Researcher: The target is a bacterial glucose-1-phosphate thymidylyltransferase, possibly just one domain of it: MMPSGWMRDGFEVVCNDSGKGKFEICINGEFVPQASLVCAGAVFTDDRIQIGKGVFIESGAMIKGPSIIGDYTEIRQGAYVRGDCLIGKNCVIGHTTEVKHSVFLNGSRAGHFAYIGDSILGRGVNLGAGTKLANLRFISGTVSIKIEGSLIDTGRRKLGALLGDNAQTGCNSVTNPGTLVALDSIIAPNTTVRPGLYAPCSVIR

The starting design is a 76-residue minibinder: IFKHLFAFLFSFVKRLFASKSSEDGDEEEEKKSVKEFFKDALIVMELMDKLSKEGGSDKGEEEIMELLEKLMERFR

This is the structural model for those sequences.
Amino acid sequence: MMPSGWMRDGFEVVCNDSGKGKFEICINGEFVPQASLVCAGAVFTDDRIQIGKGVFIESGAMIKGPSIIGDYTEIRQGAYVRGDCLIGKNCVIGHTTEVKHSVFLNGSRAGHFAYIGDSILGRGVNLGAGTKLANLRFISGTVSIKIEGSLIDTGRRKLGALLGDNAQTGCNSVTNPGTLVALDSIIAPNTTVRPGLYAPCSVIR
Amino acid sequence: IFKHLFAFLFSFVKRLFASKSSEDGDEEEEKKSVKEFFKDALIVMELMDKLSKEGGSDKGEEEIMELLEKLMERFR
Repeated sequence: MMPSGWMRDGFEVVCNDSGKGKFEICINGEFVPQASLVCAGAVFTDDRIQIGKGVFIESGAMIKGPSIIGDYTEIRQGAYVRGDCLIGKNCVIGHTTEVKHSVFLNGSRAGHFAYIGDSILGRGVNLGAGTKLANLRFISGTVSIKIEGSLIDTGRRKLGALLGDNAQTGCNSVTNPGTLVALDSIIAPNTTVRPGLYAPCSVIR
Repeated sequence: IFKHLFAFLFSFVKRLFASKSSEDGDEEEEKKSVKEFFKDALIVMELMDKLSKEGGSDKGEEEIMELLEKLMERFR
């Protein structure tokens, strides 16, 4: 009932050794032209992984479960999906990007050597190369965030960023644990963002 | 069980963000405050923690179902 990779609705990850190091997805015993492709050298560490249609997973990627990889998403060479990841449609987990315990809504991208931990990325978010969404405070204790004059203790040791729809980060930007950036905001390159709430359409530098 | 719960969480997060971005018409009266939005996001994060750590135990599954019920109430 539950094939490897946690496929449930007629999609299966089938190991088809063509000698070229790719896996092809079969539906009802036939290969679909837009079926997901898994290159040789991609590593899946357990069976709690669901892969949508049209997914492309490059060599050297490592994917841990539980995770969902939505339709048409690319997991590029050397990417590290560390489990507890909900990745939407048309996303990019790029070269040497590491993601753990995070949600990527549809169309969000982290194309190059980024770190995303304990975070939620809204639709169409783009992380510039080398972005780090820090999730662990330098000083011990739980993450607290001031919202509307009140200090909210999250009770969590780790919390990264919540990035609203279409937020963009410049290259080498860093958000501190507990950074909330509302929709359509932009973080300038090489910026360290203080924890807290940033209004829609902010330019953070 | 994990795939169903993960798919539900994903659907819930999509809806949570959609209601935040929709401002036409009557959604202003039902729009969550930033605090309420943030607290819902924290529940999502806690569920994800429990799914990875508690899978397969009866106690862990009960705690997950309780958190899911809380989210369902807030979604309605």

How does it sit?

Modeller: All structures and binding effects here are computed, not measured in a laboratory. Two binder helices lie against a largely hydrophobic surface of target strands and loops. On the first, Phe6, Phe10 and Phe17 cover the target's Ile68, Leu86, Val103 and Leu105. On the second, Phe38 nestles among aliphatic side chains, Met45 and Met48 meet the target's His101, and Asp49 forms a salt bridge with its Arg156.

Researcher: Quick sanity check on K3Y/M48Y: gain, loss, or wash?

Modeller: A large predicted loss, with no reliable pose. The binder's Lys3 only grazes the target, whereas Met48 fits against the target's Asp84, His101, Ser102 and Val103. A rigid tyrosine ring may not fit where flexible methionine does, though either substitution could be responsible.

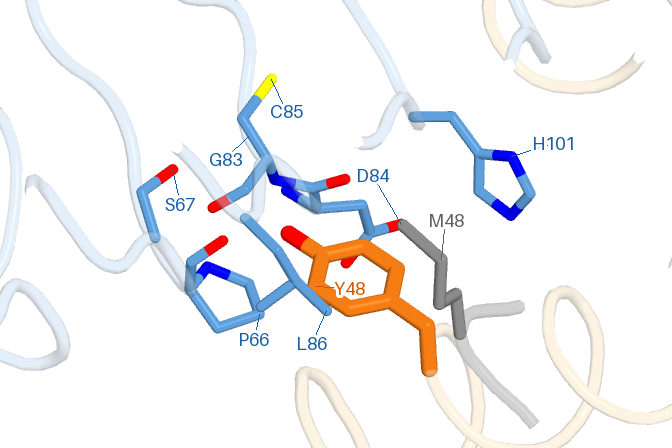
M48Y laid onto the earlier design's pose near the target's Asp84 and His101, with the old side chain gray, the new one orange and target residues blue. These views use one predicted model apiece and draw its polar contacts as dashes; the text goes by what most predictions agree on, which may be fewer bonds.

Researcher: How does predicted affinity change with F10Y/K20Y?

Modeller: It rises, making this the best design so far. Tyr10 keeps phenylalanine's packing on the target's Leu86, Gly88 and Val103, trades Ile87 for Leu105, and hydrogen-bonds to Asn106, including its backbone. A hydroxyl finding a polar partner at the edge of a greasy patch plausibly explains the gain. Tyr20 merely brushes the target's Ala182, but both carry forward.

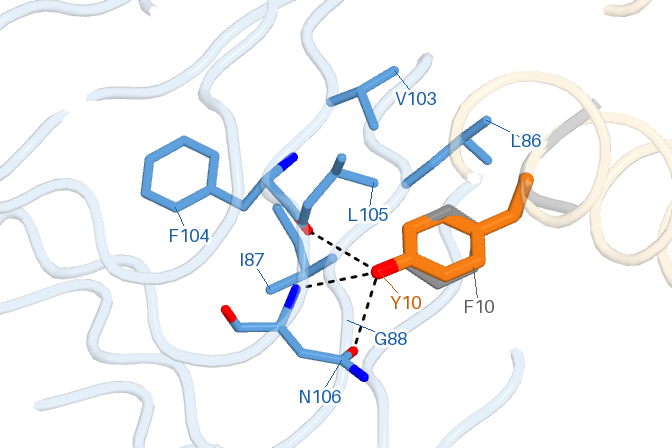
F10Y beside the target's Leu86, Val103, Leu105 and Asn106.

Researcher: Is V34Y/D49N likely to make the binder stickier?

Modeller: No, it is predicted to be far less sticky, and its placement becomes uncertain. Asparagine lacks the charge Asp49 uses to pair with the target's Arg156, while tyrosine adds bulk where Val34 touches the target's Ile147 and Leu197. This variant cannot separate those effects.

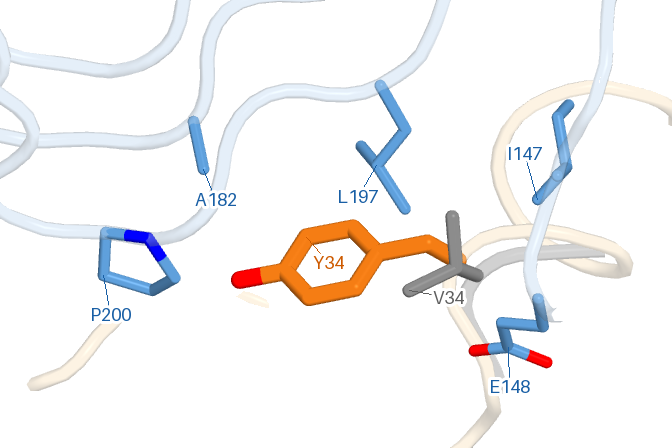
V34Y near the target's Ile147, Glu148 and Leu197.

Researcher: Which way does F38M/M48Y/S52K shift affinity?

Modeller: Sharply downward in the prediction, with no convincing complex. Methionine removes the ring of Phe38 from a pocket including the target's Ile145, Ile147, Ile152 and Leu162. Lysine replaces the small Ser52, which hydrogen-bonds to the target's Asp84, and Tyr48 again adds bulk nearby. Any of these could hurt.

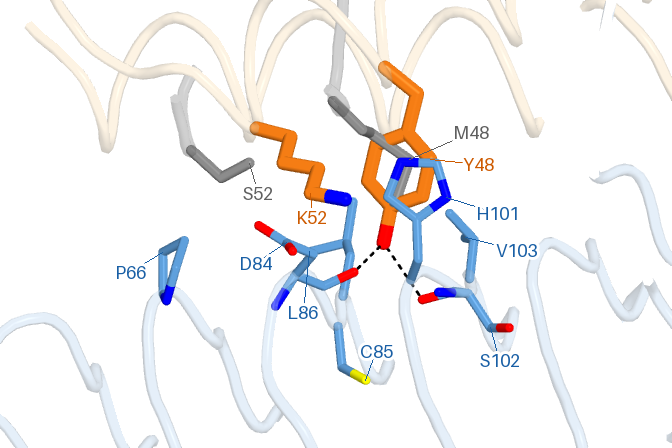
M48Y and S52K by the target's Pro66, Asp84 and His101.

Researcher: V13I/K14P/M45Q: gain, loss, or wash?

Modeller: A heavy predicted loss, without a settled pose. Ile13 slightly enlarges a side chain resting on the target's Val103. More worryingly, proline probably disrupts the first helix, and glutamine puts a polar amide where Met45 contacts the target's Ile120 and Leu159.

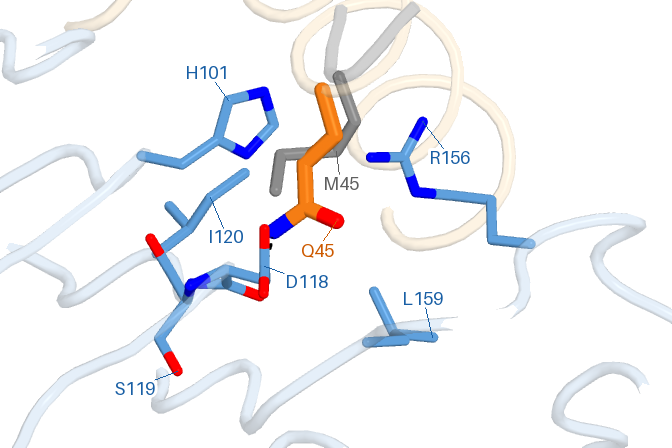
M45Q among the target's His101, Ile120 and Leu159.

Researcher: Describe what F6L/E46Q does to predicted affinity.

Modeller: It holds about steady, so neither is kept. Leu6 still covers the target's Pro66, Ile68 and Leu86, exchanging Asp84 for Ser67, which suggests this spot needs no aromatic ring. Gln46, like the glutamate, hardly reaches the target's Arg156.

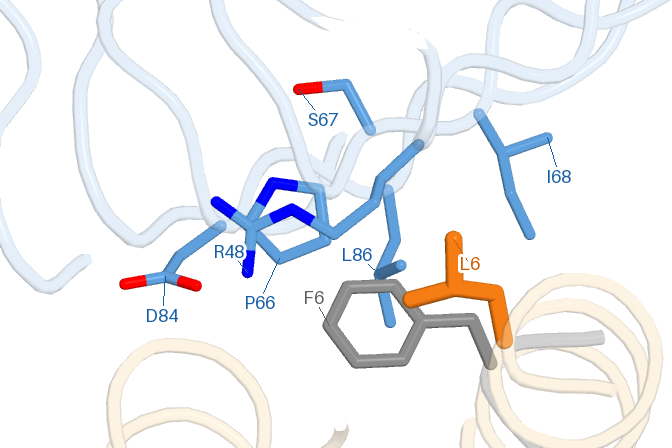
F6L against the target's Pro66, Ile68 and Leu86.

Researcher: Is F6L/Y10T likely to be stickier?

Modeller: No, likely much less sticky, with no dependable docking. Since Leu6 is tolerated in the previous variant, suspicion falls on Thr10. It has a hydroxyl, but is probably too short to cover the target's Leu86 and Val103 or reach Asn106 as tyrosine does.

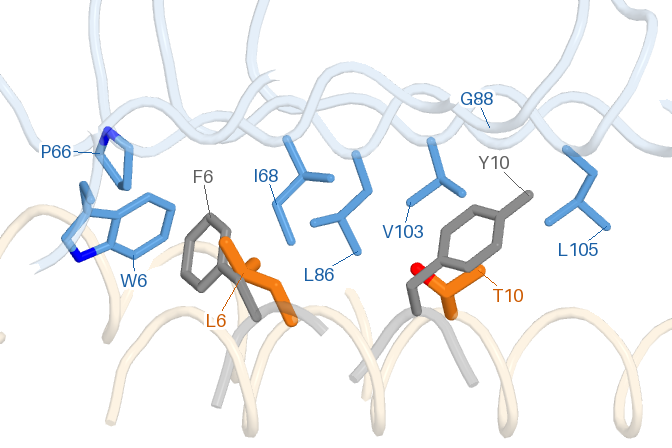
Y10T and F6L near the target's Ile68, Leu86 and Val103.

Researcher: Predict the direction for K3R/M45V/E46Y.

Modeller: Downward; affinity likely drops a long way, and the pose is unresolved. The binder's Lys3 and Glu46 are peripheral, so I suspect Val45. Short and branched next to the backbone, valine suits helices poorly and may not fill the space between the target's His101 and Ile120.

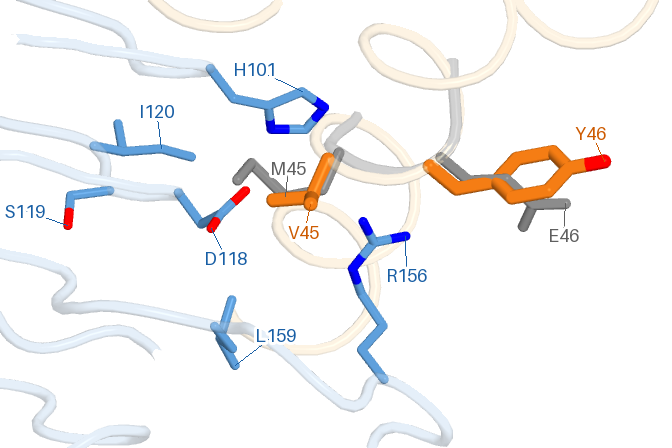
M45V and E46Y near the target's His101, Ile120 and Arg156.

Researcher: Is F6E/M48L a gain, a loss, or a wash?

Modeller: A large predicted loss; the binder finds no clear position. Glu6 would bring negative charge onto a hydrophobic patch beside the target's acidic Asp84. Leu48 stays nonpolar, but its branching may fit less well against the target's His101 and Val103. Their shares are unknown.

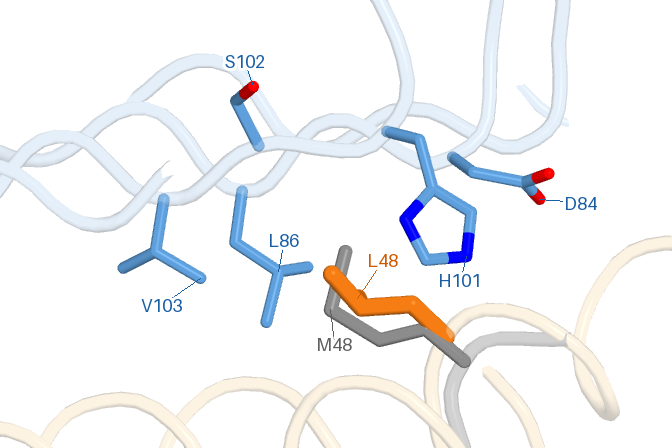
M48L by the target's Asp84, His101 and Val103.

Researcher: What happens to predicted affinity with F37L/M45A?

Modeller: It falls steeply, and no trustworthy pose emerges. The binder's Phe37 only skims the target's Leu162, while Met45 spans its His101, Asp118, Ile120, Arg156 and Leu159. Alanine would leave much of that space empty, the likelier cause.

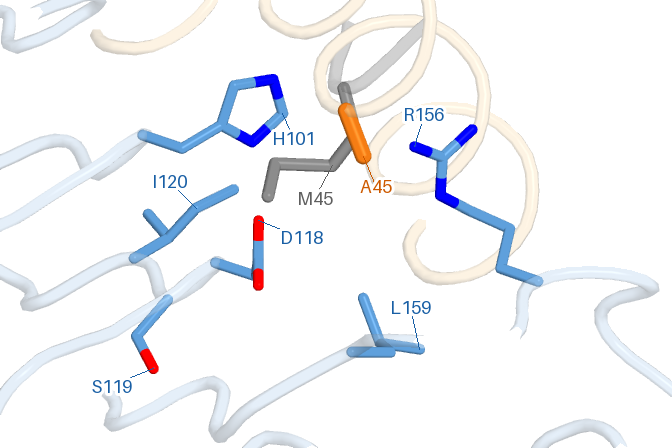
M45A facing the target's His101, Asp118 and Ile120.

Researcher: Should F2W/F6M/D49E make it stickier?

Modeller: Yes, likely stickier, and it becomes the best design so far. Phe2 packs only on the target's Arg48, whereas the larger Trp2 also reaches Ile49, Pro66 and Ser67. Met6 retains the old ring's contacts. Glu49 keeps the salt bridge to the target's Arg156, losing a hydrogen bond to His101 but gaining a backbone one with Asp84. Broader coverage by tryptophan may help, though no substitution is isolated.

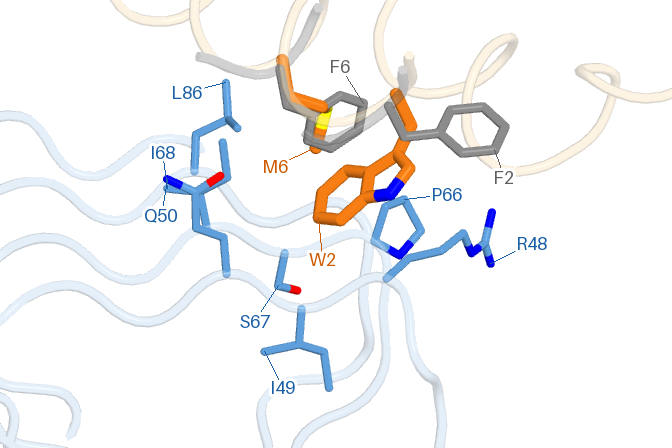
F6M and F2W against the target's Arg48, Pro66 and Ile68.

Researcher: In which direction does F38W/M48R/S52L move affinity?

Modeller: Strongly downward, by prediction, with no credible binding arrangement. Tryptophan may overfill the pocket around Phe38. Arg48 brings charge against the target's Leu86 and Val103, and Leu52 may crowd its Pro66 and Asp84. The blame cannot be divided.

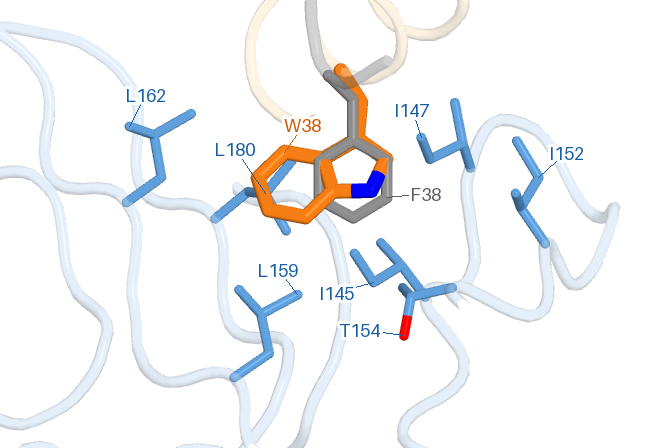
F38W among the target's Ile145, Ile152, Leu159 and Leu162.

Researcher: Quick check on K35F/F37R/F38T: gain, loss, or wash?

Modeller: A large predicted loss. Thr38 still touches the target's Ile147, Ile152 and Leu180, but lets go of Ile145, Thr154, Leu159 and Leu162. Phe35 keeps lysine's packing without its hydrogen bond to the target's Ser150, and Arg37 makes no lasting contact. The underfilled pocket seems the main cost.

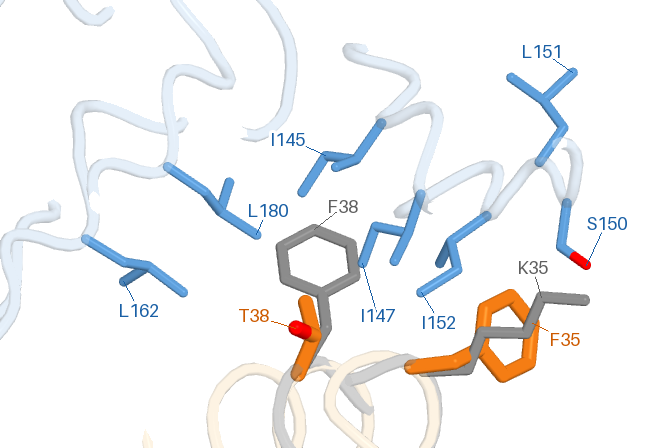
F38T and K35F near the target's Ile147, Ser150 and Ile152.

Researcher: Describe the change in predicted affinity from D24N/M45L.

Modeller: It rises, and we have a new best design so far. Leu45 keeps the packing on the target's His101 and Ile120 and the backbone hydrogen bond to His101, while dropping Asp118 and Ser119. Binder residue 24 sits in a loop without stable target contact either way. The contacts don't explain the gain, although leucine is nonpolar, helix-friendly and longer than valine or alanine.

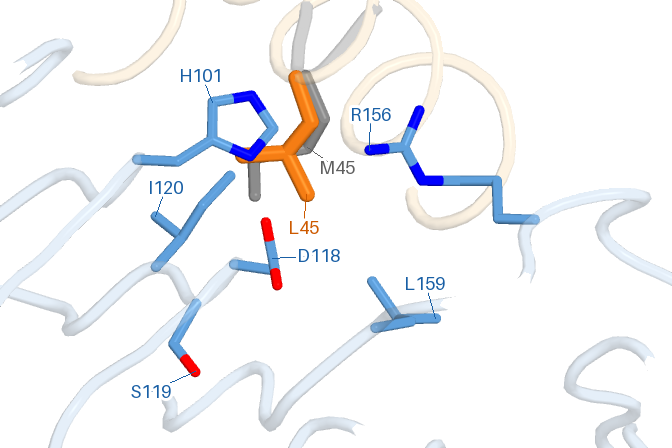
M45L beside the target's His101 and Ile120.

Researcher: Is K14E/V34Y/G60K likely to make the binder stickier?

Modeller: Yes, likely stickier, so all three are kept. Tyr34 leaves the target's Ile147, holds Leu197, adds Leu180, Ala182 and Pro200, and makes a backbone hydrogen bond with Glu148. The binder's Ser33 now bonds to Glu148 too. Glu14 scarcely touches the target and Lys60 has no steady contact, so Tyr34 is the most plausible contributor. That points to Asn49 in the earlier V34Y/D49N loss, although the surrounding sequence differs.

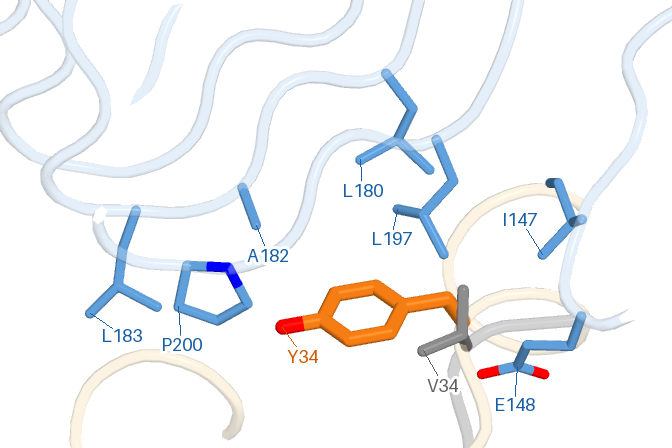
V34Y among the target's Glu148, Leu180, Leu197 and Pro200.

Researcher: Which design is best overall?

Modeller: That last variant, with a confidently modelled interface and far better predicted binding than the start. It carries F2W/F6M/F10Y/K14E/K20Y/D24N/V34Y/M45L/D49E/G60K.

Its sequence is: IWKHLMAFLYSFVERLFASYSSENGDEEEEKKSYKEFFKDALIVLELMEKLSKEGGSDKKEEEIMELLEKLMERFR

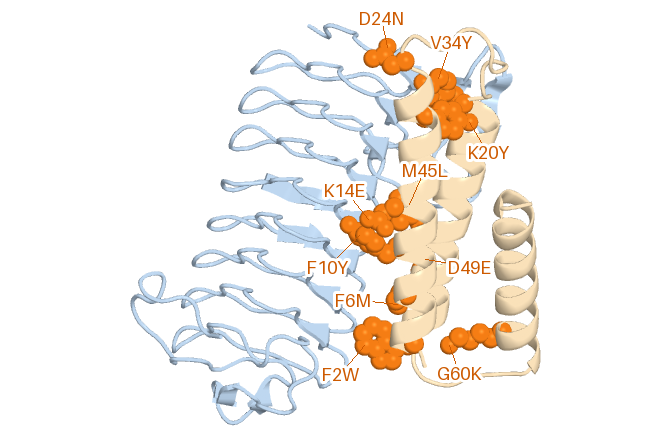
The whole final complex, with the target pale blue, the binder pale orange and side chains that differ from the start as orange spheres.

Researcher: So what does this target want from a binder?

Modeller: The predictions favor two helices with well-fitted hydrophobic side chains and a few polar anchors. On the first, they favor tryptophan at 2, a nonpolar residue at 6, and tyrosine at 10 to cover the target's Val103 and bond to Asn106. Phe17, never varied, covers its Leu105 and Ile120.

On the second, they favor tyrosine at 34, phenylalanine in the aliphatic pocket at 38, leucine or methionine at 45, methionine at 48, and an acid at 49 facing the target's Arg156. Lys35 and the small Ser52 add hydrogen bonds.

Since the substitutions come in groups, the warnings are inferences: avoid charge at 6, shrinking 10, proline within a helix, short or polar side chains at 45, and neutralizing 49. Every variant replacing Phe38 or Met48 is predicted to bind far worse.